Mutating a nanobody against a homeobox-leucine zipper protein

The target was a homeobox-leucine zipper protein from Pentapetalae, possibly a single domain of it: MKQPTMQTSTQHTMLPTFMEKSNSSMNIYGQDPKKKRLSSEQLESLENSFQEEIKLDPDRKMKLARELGLQPRQIAVWFQNRRARWKGKQLERLYDALKQEFDAVSREKHKLQQEVLLLH

The binder began as this nanobody, numbered sequentially rather than by an antibody scheme: EVQLVESGGGVVQPGRSLRLSCAASGFLFSNYFMSWVRQAPGKGLEWIGDILSDRETYYNPSLKSLVTISRDDSTNTLYLQMNSLRAEDTAIYYCAKISLYDIYMFDLWGKGTLVTVSS

This is the structural model for those sequences.
């Protein structure tokens, strides 16, 4: 990820690093400051749920929140992020397929150009 | 270049309102949810709220009645409307983009805009 306007490094929070490392135990998402990061089990359940259906309607959001002991906001943020990554991967796959087709057509064009040069 | 630039801060009297802006550039703003965060002098970060790409909003319960977050995807601009400002609202206000990989991490921050509420 690209870095701040005052630095040349790529990805980095552009603000003083203590912003992410707040020693006040404050959760930067404004949640209970004693809440932990998502557990491996919670992450696995979210991923399995996403594989079944990438869209998150309100009822499913509330159900997952209850089942996983998470806030509805945490579910919503996670799913939106996961969908953004999924969309990016789909676009990359499309680009790769198109590039392969372009390369094949380019090779055939070159072959035909050489054949034309051999004709009178 | 990828960046966030806040504006609209300044010195205001208690009880007044203020609208902050955050101009985004270098990424597809409309695909991402955005957040406002603040840091009062000598304190840690305080999350204000999020607005998702479908404009659903989530707010810090302690601030919910005082703030409204909105976005204009046609101008790549995030807004924070603050009402009935108090001295304890004095802080540097940041807009931030949440990491795609960690819902507790912001991977792009603005430089911040200072709001001073002074009688």
């Amino acid at each position: 990820m690209k870095q701040p306007t005052m630095q040349t490094s790529t990805q980095h929070t552009m603000l003083p690093t203590f912003m992410e490392k707040s020693n006040s135990s404050m959760n930067i998402y404004g949640q209970d400051p004693k809440k932990k990061r998502l557990s491996s089990e919670q992450l696995e359940s979210l991923e399995n749920s996403f594989q079944e259906e990438i869209k998150l309607d309100p009822d499913r959001k509330m159900k997952l929140a209850r089942e996983l002991g998470l806030q509805p906001r945490q579910i919503a943020v996670w799913f939106q992020n996961r969908r953004a990554r999924w969309k990016g991967k789909q676009l990359e796959r499309l680009y790769d397929a198109l590039k392969q087709e372009f390369d094949a057509v380019s090779r055939e064009k070159h072959k035909l150009q050489q054949e034309v040069l051999l004709l009178h | 270049e990828v960046q966030l630039v806040e504006s609209g801060g300044g010195v205001v009297q208690p009880g007044r309102s203020l609208r902050l802006s955050c101009a985004a550039s270098g990424f597809l703003f409309s695909n991402y949810f955005m957040s406002w965060v603040r840091q009062a002098p000598g304190k840690g970060l305080e999350w204000i709220g999020d607005i998702l790409s479908d404009r659903e909003t989530y707010y810090n319960p302690s601030l919910k009645s005082l703030v409204t977050i909105s976005r204009d995807d046609s101008t790549n601009t995030l807004y924070l409307q603050m009402n009935s400002l108090r001295a304890e609202d004095t802080a540097i206000y940041y807009c931030a983009k949440i990491s795609l990989y960690d819902i507790y991490m912001f991977d792009l921050w603005g430089k911040g805009t200072l709001v001073t509420v002074s009688s």

All structures described here, and all gains, losses and ties in binding, were computed rather than measured.

In round 1, following p.Phe106Tyr in CDR3, the binder was predicted to bind about as strongly as before. Phe106 had packed against target Ile28. Tyrosine kept that contact, touched target Asn27 and made a backbone hydrogen bond with target Met26. However, the pose shifted and binder Tyr104 lost its hydrogen bond to the backbone of target Lys36, so the changes may have cancelled. The starting sequence remained the working design.

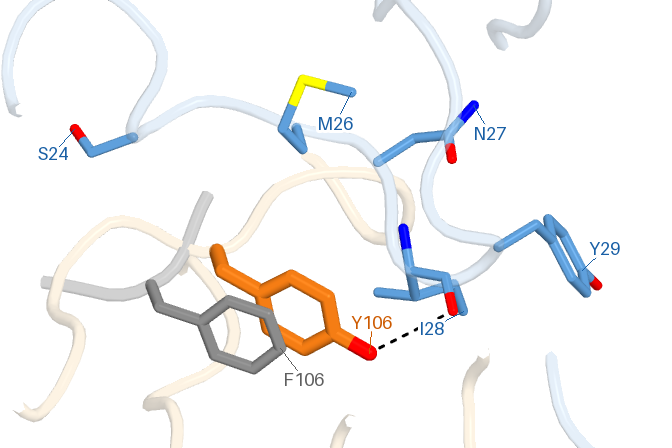
The p.Phe106Tyr site, with the old side chain in gray, the new one in orange and target residues, including Met26, Asn27 and Ile28, in blue. Here and below, any dashes link polar atoms that lie close in one sampled model; the text follows the consensus of the predictions, so the two can differ.

In round 2, computed affinity following p.Asp107His decreased relative to the working design. This CDR3 aspartate had only grazed target Gln11, His12 and Thr13, and the mutant could not be placed reliably, so the contacts did not explain the loss.

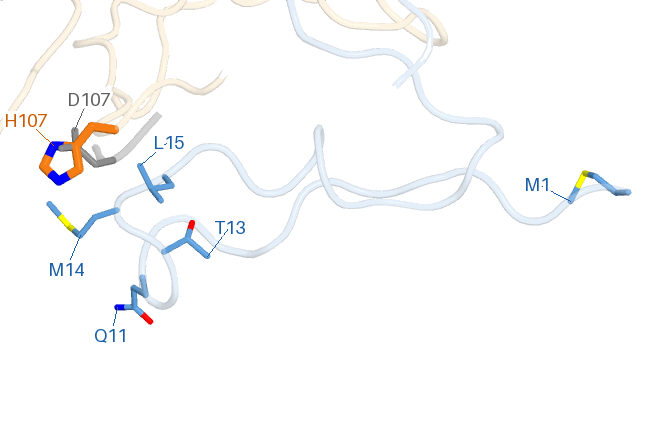
The p.Asp107His site with target Gln11, Thr13 and Leu15.

Round 3 applied p.Asp102Tyr in CDR3, which was predicted to be detrimental to binding. Asp102 had formed a salt bridge with target Arg37, which neutral tyrosine cannot replace. That was a plausible cause, although no dependable model of the mutant complex emerged.

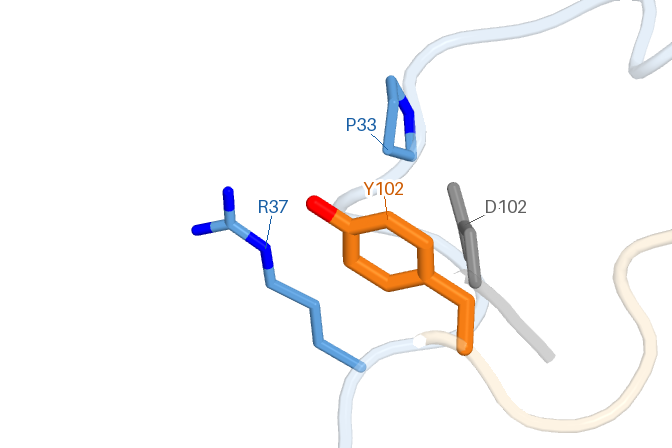
The p.Asp102Tyr site with target Pro33 and Arg37.

Once p.Asp102Arg was in the sequence, in round 4, expected affinity was lower. The new pose was again uncertain, but a positive charge had replaced the partner of the positive target Arg37. Both results suggested that this design benefited from an acid here.

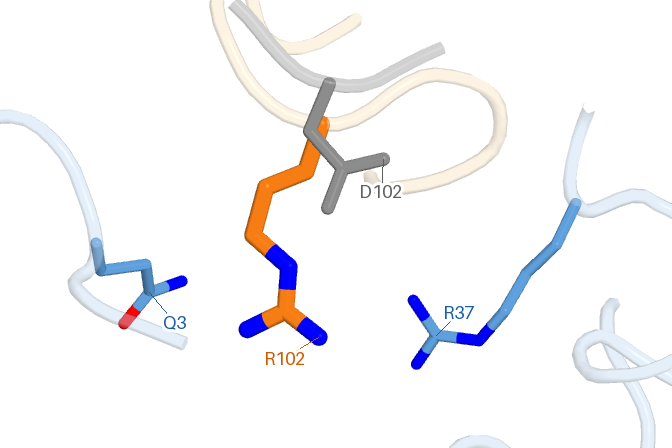
The p.Asp102Arg site with target Gln3 and Arg37.

With p.Ser99Arg included in round 5, the binder was predicted to underperform the working design. Ser99, in CDR3, had hydrogen-bonded to target Asn81 through its backbone. A long, charged side chain may have disturbed that close approach, but its placement could not be established.

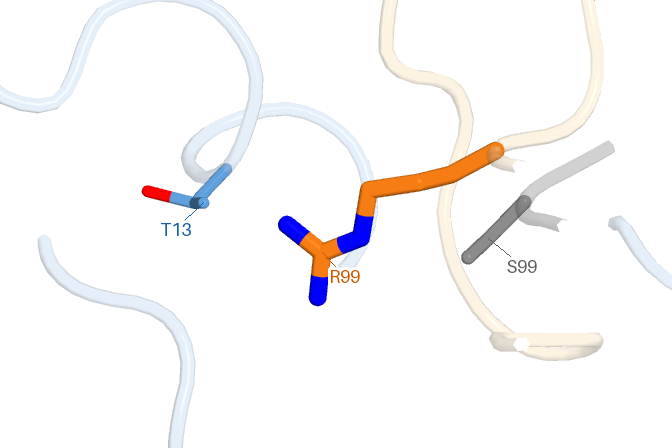
The p.Ser99Arg site with target Thr13.

Following p.Phe106His in round 6, modelled binding was about as strong as before. Histidine kept the contact with target Ile28 and added packing and a hydrogen bond to target Tyr29, which binder Ser35 and Asp50 also reached in the shifted pose. Perhaps offsetting this, binder Trp47 lost its packing on target Arg73, and binder Ser99 and Leu100 lost contacts with target Asn81.

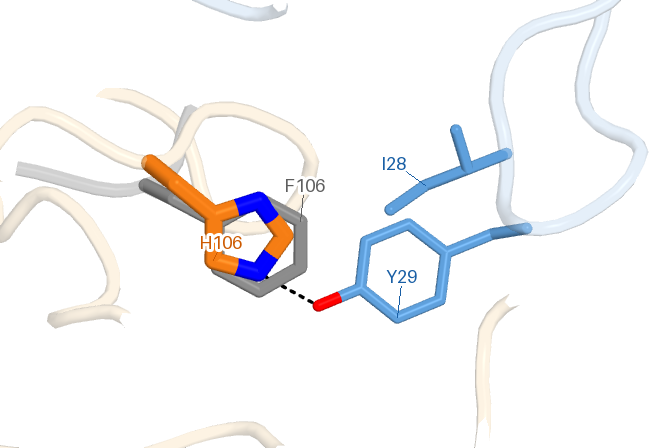
The p.Phe106His site with target Ile28 and Tyr29.

In round 7, predicted affinity following p.Phe106Val increased greatly, and the mutation entered the working design. Valine rested against target Ile28 just as phenylalanine had, while the pose shifted. Since all three ring side chains had performed alike, a compact, branched one may have let the binder settle better, though the retained contact alone did not explain so large a gain.

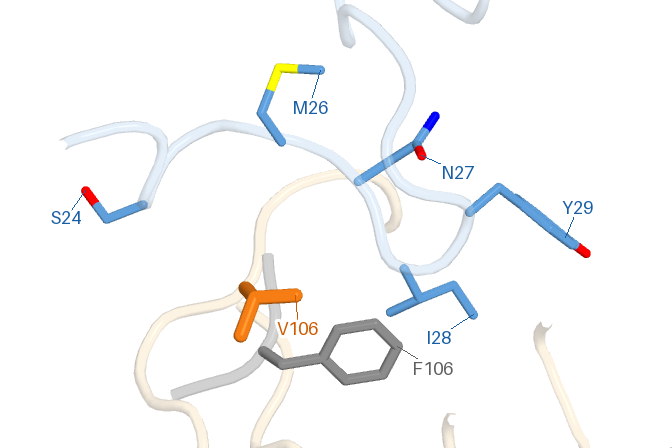
The p.Phe106Val site with target Asn27, Ile28 and Tyr29.

Applied to this new working design in round 8, p.Asn31Asp was predicted to harm binding. This CDR1 position kept its backbone hydrogen bond to target Gln80 but stopped packing against target Ala84 as the binder moved. The lost packing or the added charge may have been responsible.

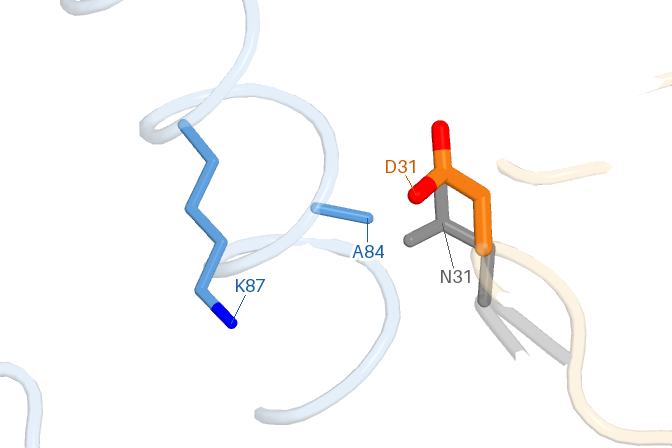
The p.Asn31Asp site with target Ala84 and Lys87.

Once round 9 had put p.Ser53Asp into CDR2, computed affinity was essentially unchanged. Serine had hydrogen-bonded to target Gln80 through both backbone and side chain. In an altered pose, aspartate simply packed there and formed a salt bridge with target Arg83, apparently an even trade.

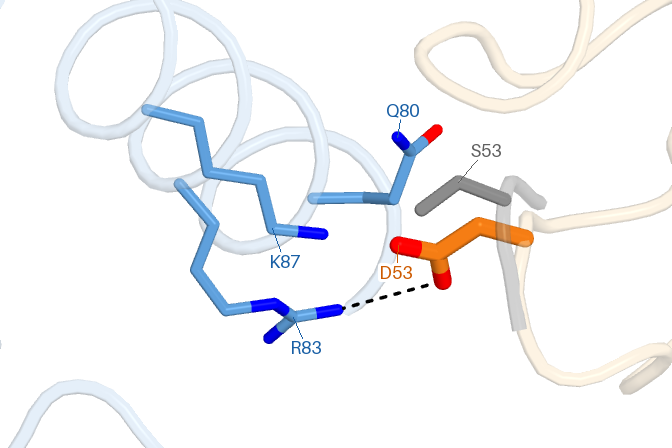
The p.Ser53Asp site with target Gln80, Arg83 and Lys87.

With p.Ser99Thr included in round 10, the binder was predicted to track the working design closely. The backbone hydrogen bond to target Asn81 survived, and binder Leu52 gained contact with target Val77. Position 99 thus seemed to tolerate another small polar residue better than it had arginine. Serine was retained.

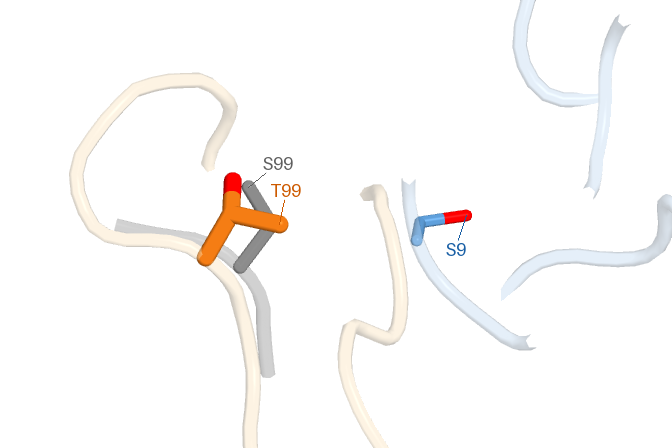
The p.Ser99Thr site with target Ser9.

Following p.Phe33Tyr in round 11, the binder was predicted to bind more weakly. Phe33, in CDR1, had lain against Val77, Gln80 and Asn81 on a target helix. Tyrosine gained a hydrogen bond to target Tyr29 but lost Gln80 as the pose shifted, suggesting that the extra hydroxyl was hard to accommodate.

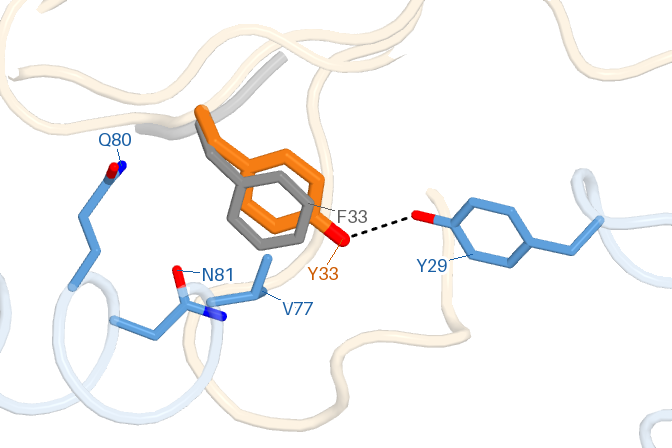
The p.Phe33Tyr site with target Tyr29, Val77, Gln80 and Asn81.

In round 12, modelled affinity following p.Phe33Val increased, and Val33 joined Val106 in the working design. Valine still touched target Val77 and Gln80, though no longer Asn81. Elsewhere, binder Tyr104 gained a backbone-to-backbone hydrogen bond with target Ile28, and binder Met105 gained packing against target Asn27 and Pro33. Together with the tyrosine result, this suggested that less bulk against the helix helped CDR3 engage the target.

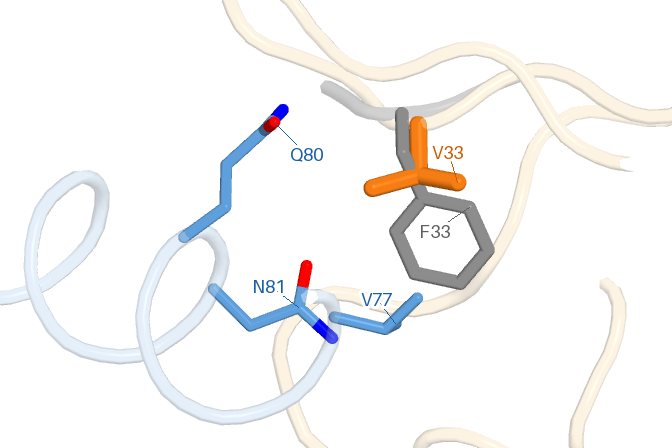
The p.Phe33Val site with target Val77, Gln80 and Asn81.

Round 13 applied p.Ile98Leu in CDR3, which was predicted to be neutral. Both isomers packed against target Ile28, so either hydrophobic shape seemed adequate. Binder Ile103 gained a backbone hydrogen bond to target Arg73, while binder Tyr104 and Met105 lost contact with target Leu38 and Asn27, respectively. Isoleucine stayed.

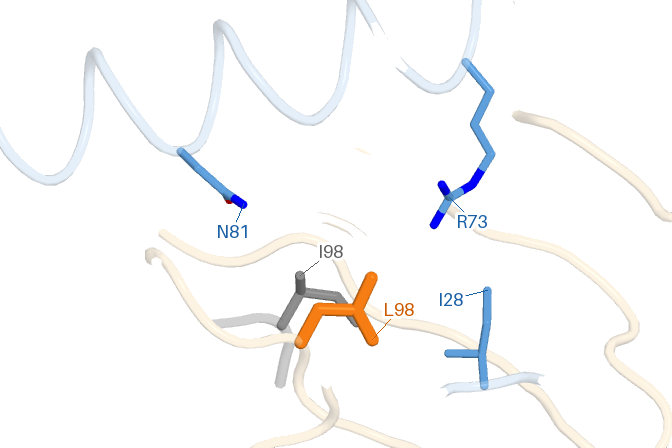
The p.Ile98Leu site with target Ile28, Arg73 and Asn81.

Once p.Met105Glu was in CDR3, in round 14, expected affinity was about the same. Methionine had touched target Ser25, Met26, Asn27 and Pro33, whereas glutamate found no lasting partner. The pose shifted, costing binder Leu45 and Ile103 some packing. In possible compensation, binder Trp47 and Trp109 made new contacts with target Ile28, and binder Asp50 hydrogen-bonded to target Tyr29.

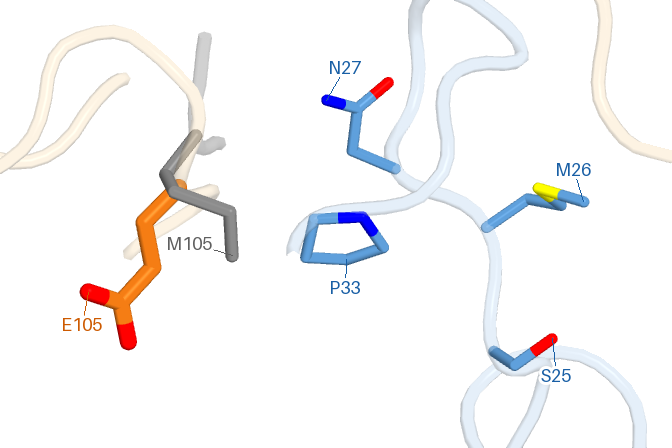
The p.Met105Glu site with target Ser25, Met26, Asn27 and Pro33.

With p.Tyr104Asn included in round 15, the binder was predicted to keep pace with the working design. This CDR3 tyrosine had packed against target Tyr29, Lys36, Arg37 and Leu38, with hydrogen bonds to target Gln74 and the Ile28 backbone. Asparagine only packed against target Asn27 and Tyr29, while framework contacts rearranged around target Phe18, Met19 and Ile28. It was unclear why losing so much cost so little.

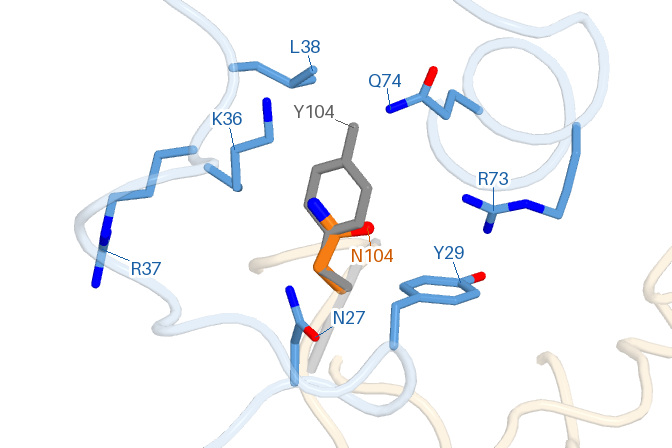
The p.Tyr104Asn site with target Asn27, Tyr29, Lys36, Arg37, Leu38 and Gln74.

Following p.Tyr104His in round 16, computed binding was roughly as strong as before. Histidine preserved the hydrogen bond to target Gln74 but none of tyrosine's packing, and binder Ile103 lost contact with target Leu38. That packing again appeared dispensable.

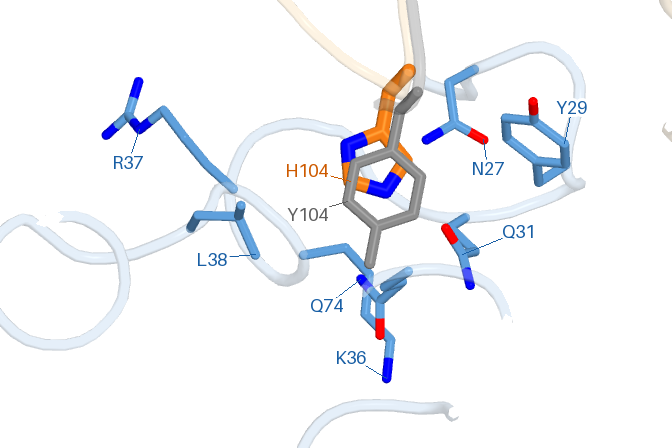
The p.Tyr104His site with target Tyr29, Leu38 and Gln74.

In round 17, predicted affinity following p.Tyr104Phe was maintained. Phenylalanine packed against target Lys36, Arg37, Leu38 and Gln74 without either hydrogen bond, and binder Trp109 gained contact with target Ile28. No single interaction at position 104 therefore seemed essential, and the working design kept its tyrosine.

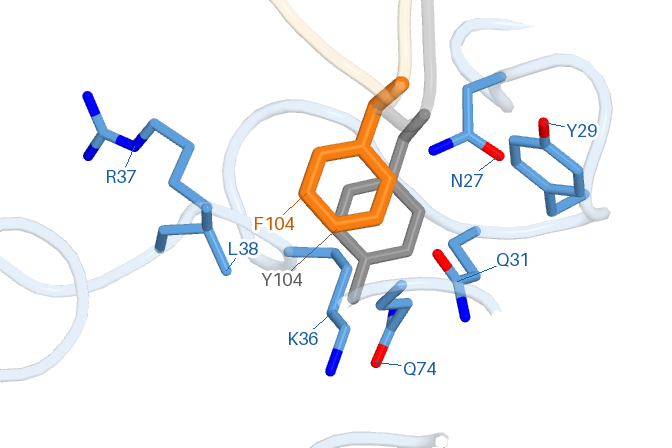
The p.Tyr104Phe site with target Lys36, Arg37, Leu38 and Gln74.

Applied in round 18, p.Asp50Arg in CDR2 was predicted to be highly detrimental. Asp50 had formed a salt bridge with target Arg73. The mutant gave no trustworthy pose, but reversing the charge probably turned that attraction into repulsion while also adding bulk.

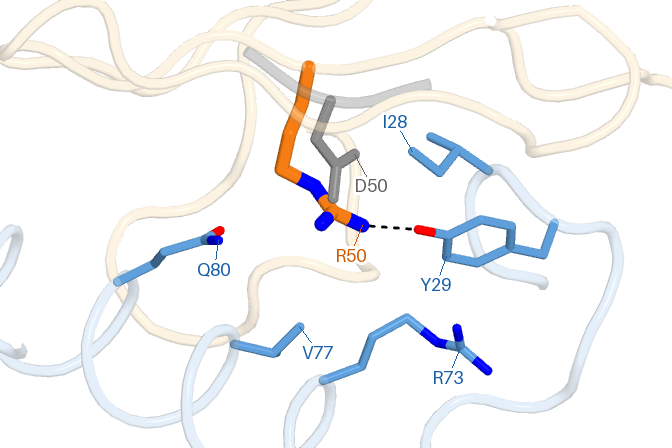
The p.Asp50Arg site with target Tyr29, Arg73 and Val77.

The best design overall carried p.Phe33Val and p.Phe106Val. It was predicted to bind far better than the start, with moderate confidence in its modelled interface.

Its sequence was: EVQLVESGGGVVQPGRSLRLSCAASGFLFSNYVMSWVRQAPGKGLEWIGDILSDRETYYNPSLKSLVTISRDDSTNTLYLQMNSLRAEDTAIYYCAKISLYDIYMVDLWGKGTLVTVSS

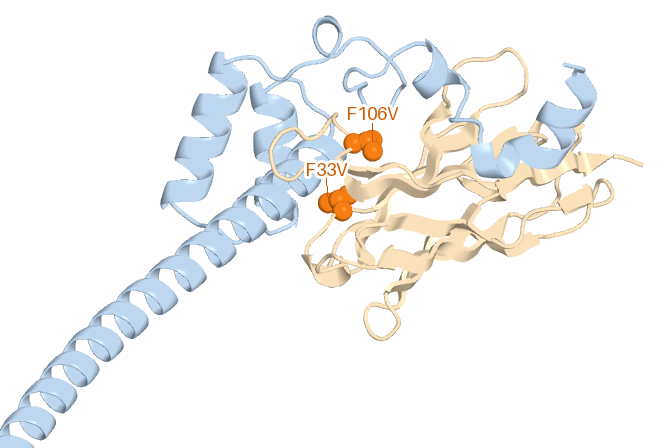
The whole final complex, with the target in pale blue, the binder in pale orange and the side chains from p.Phe33Val and p.Phe106Val as orange spheres.

Taken together, the predictions favored compact hydrophobic side chains at two binder positions: 33, against target Val77 and Gln80, and 106, against target Ile28. At both, valine outperformed every aromatic residue tried. They also favored an acid at binder position 50, opposite target Arg73, a small polar residue at 99, and asparagine over aspartate at 31. Aspartate was preferred at 102 and 107 in the starting design, although the salt bridge from Asp102 was not among the final modelled contacts.

Binder Trp47, Leu52, Tyr58, Leu100 and Ile103 supplied further packing on the target's helical surface, and binder Glu56 paired with target Lys61, but none of these was varied. Binder positions 53, 98, 104 and 105 accepted substitutions without predicted benefit, even where many contacts changed. The predictions argued against arginine at binder positions 50, 99 and 102, and against extra bulk at 33.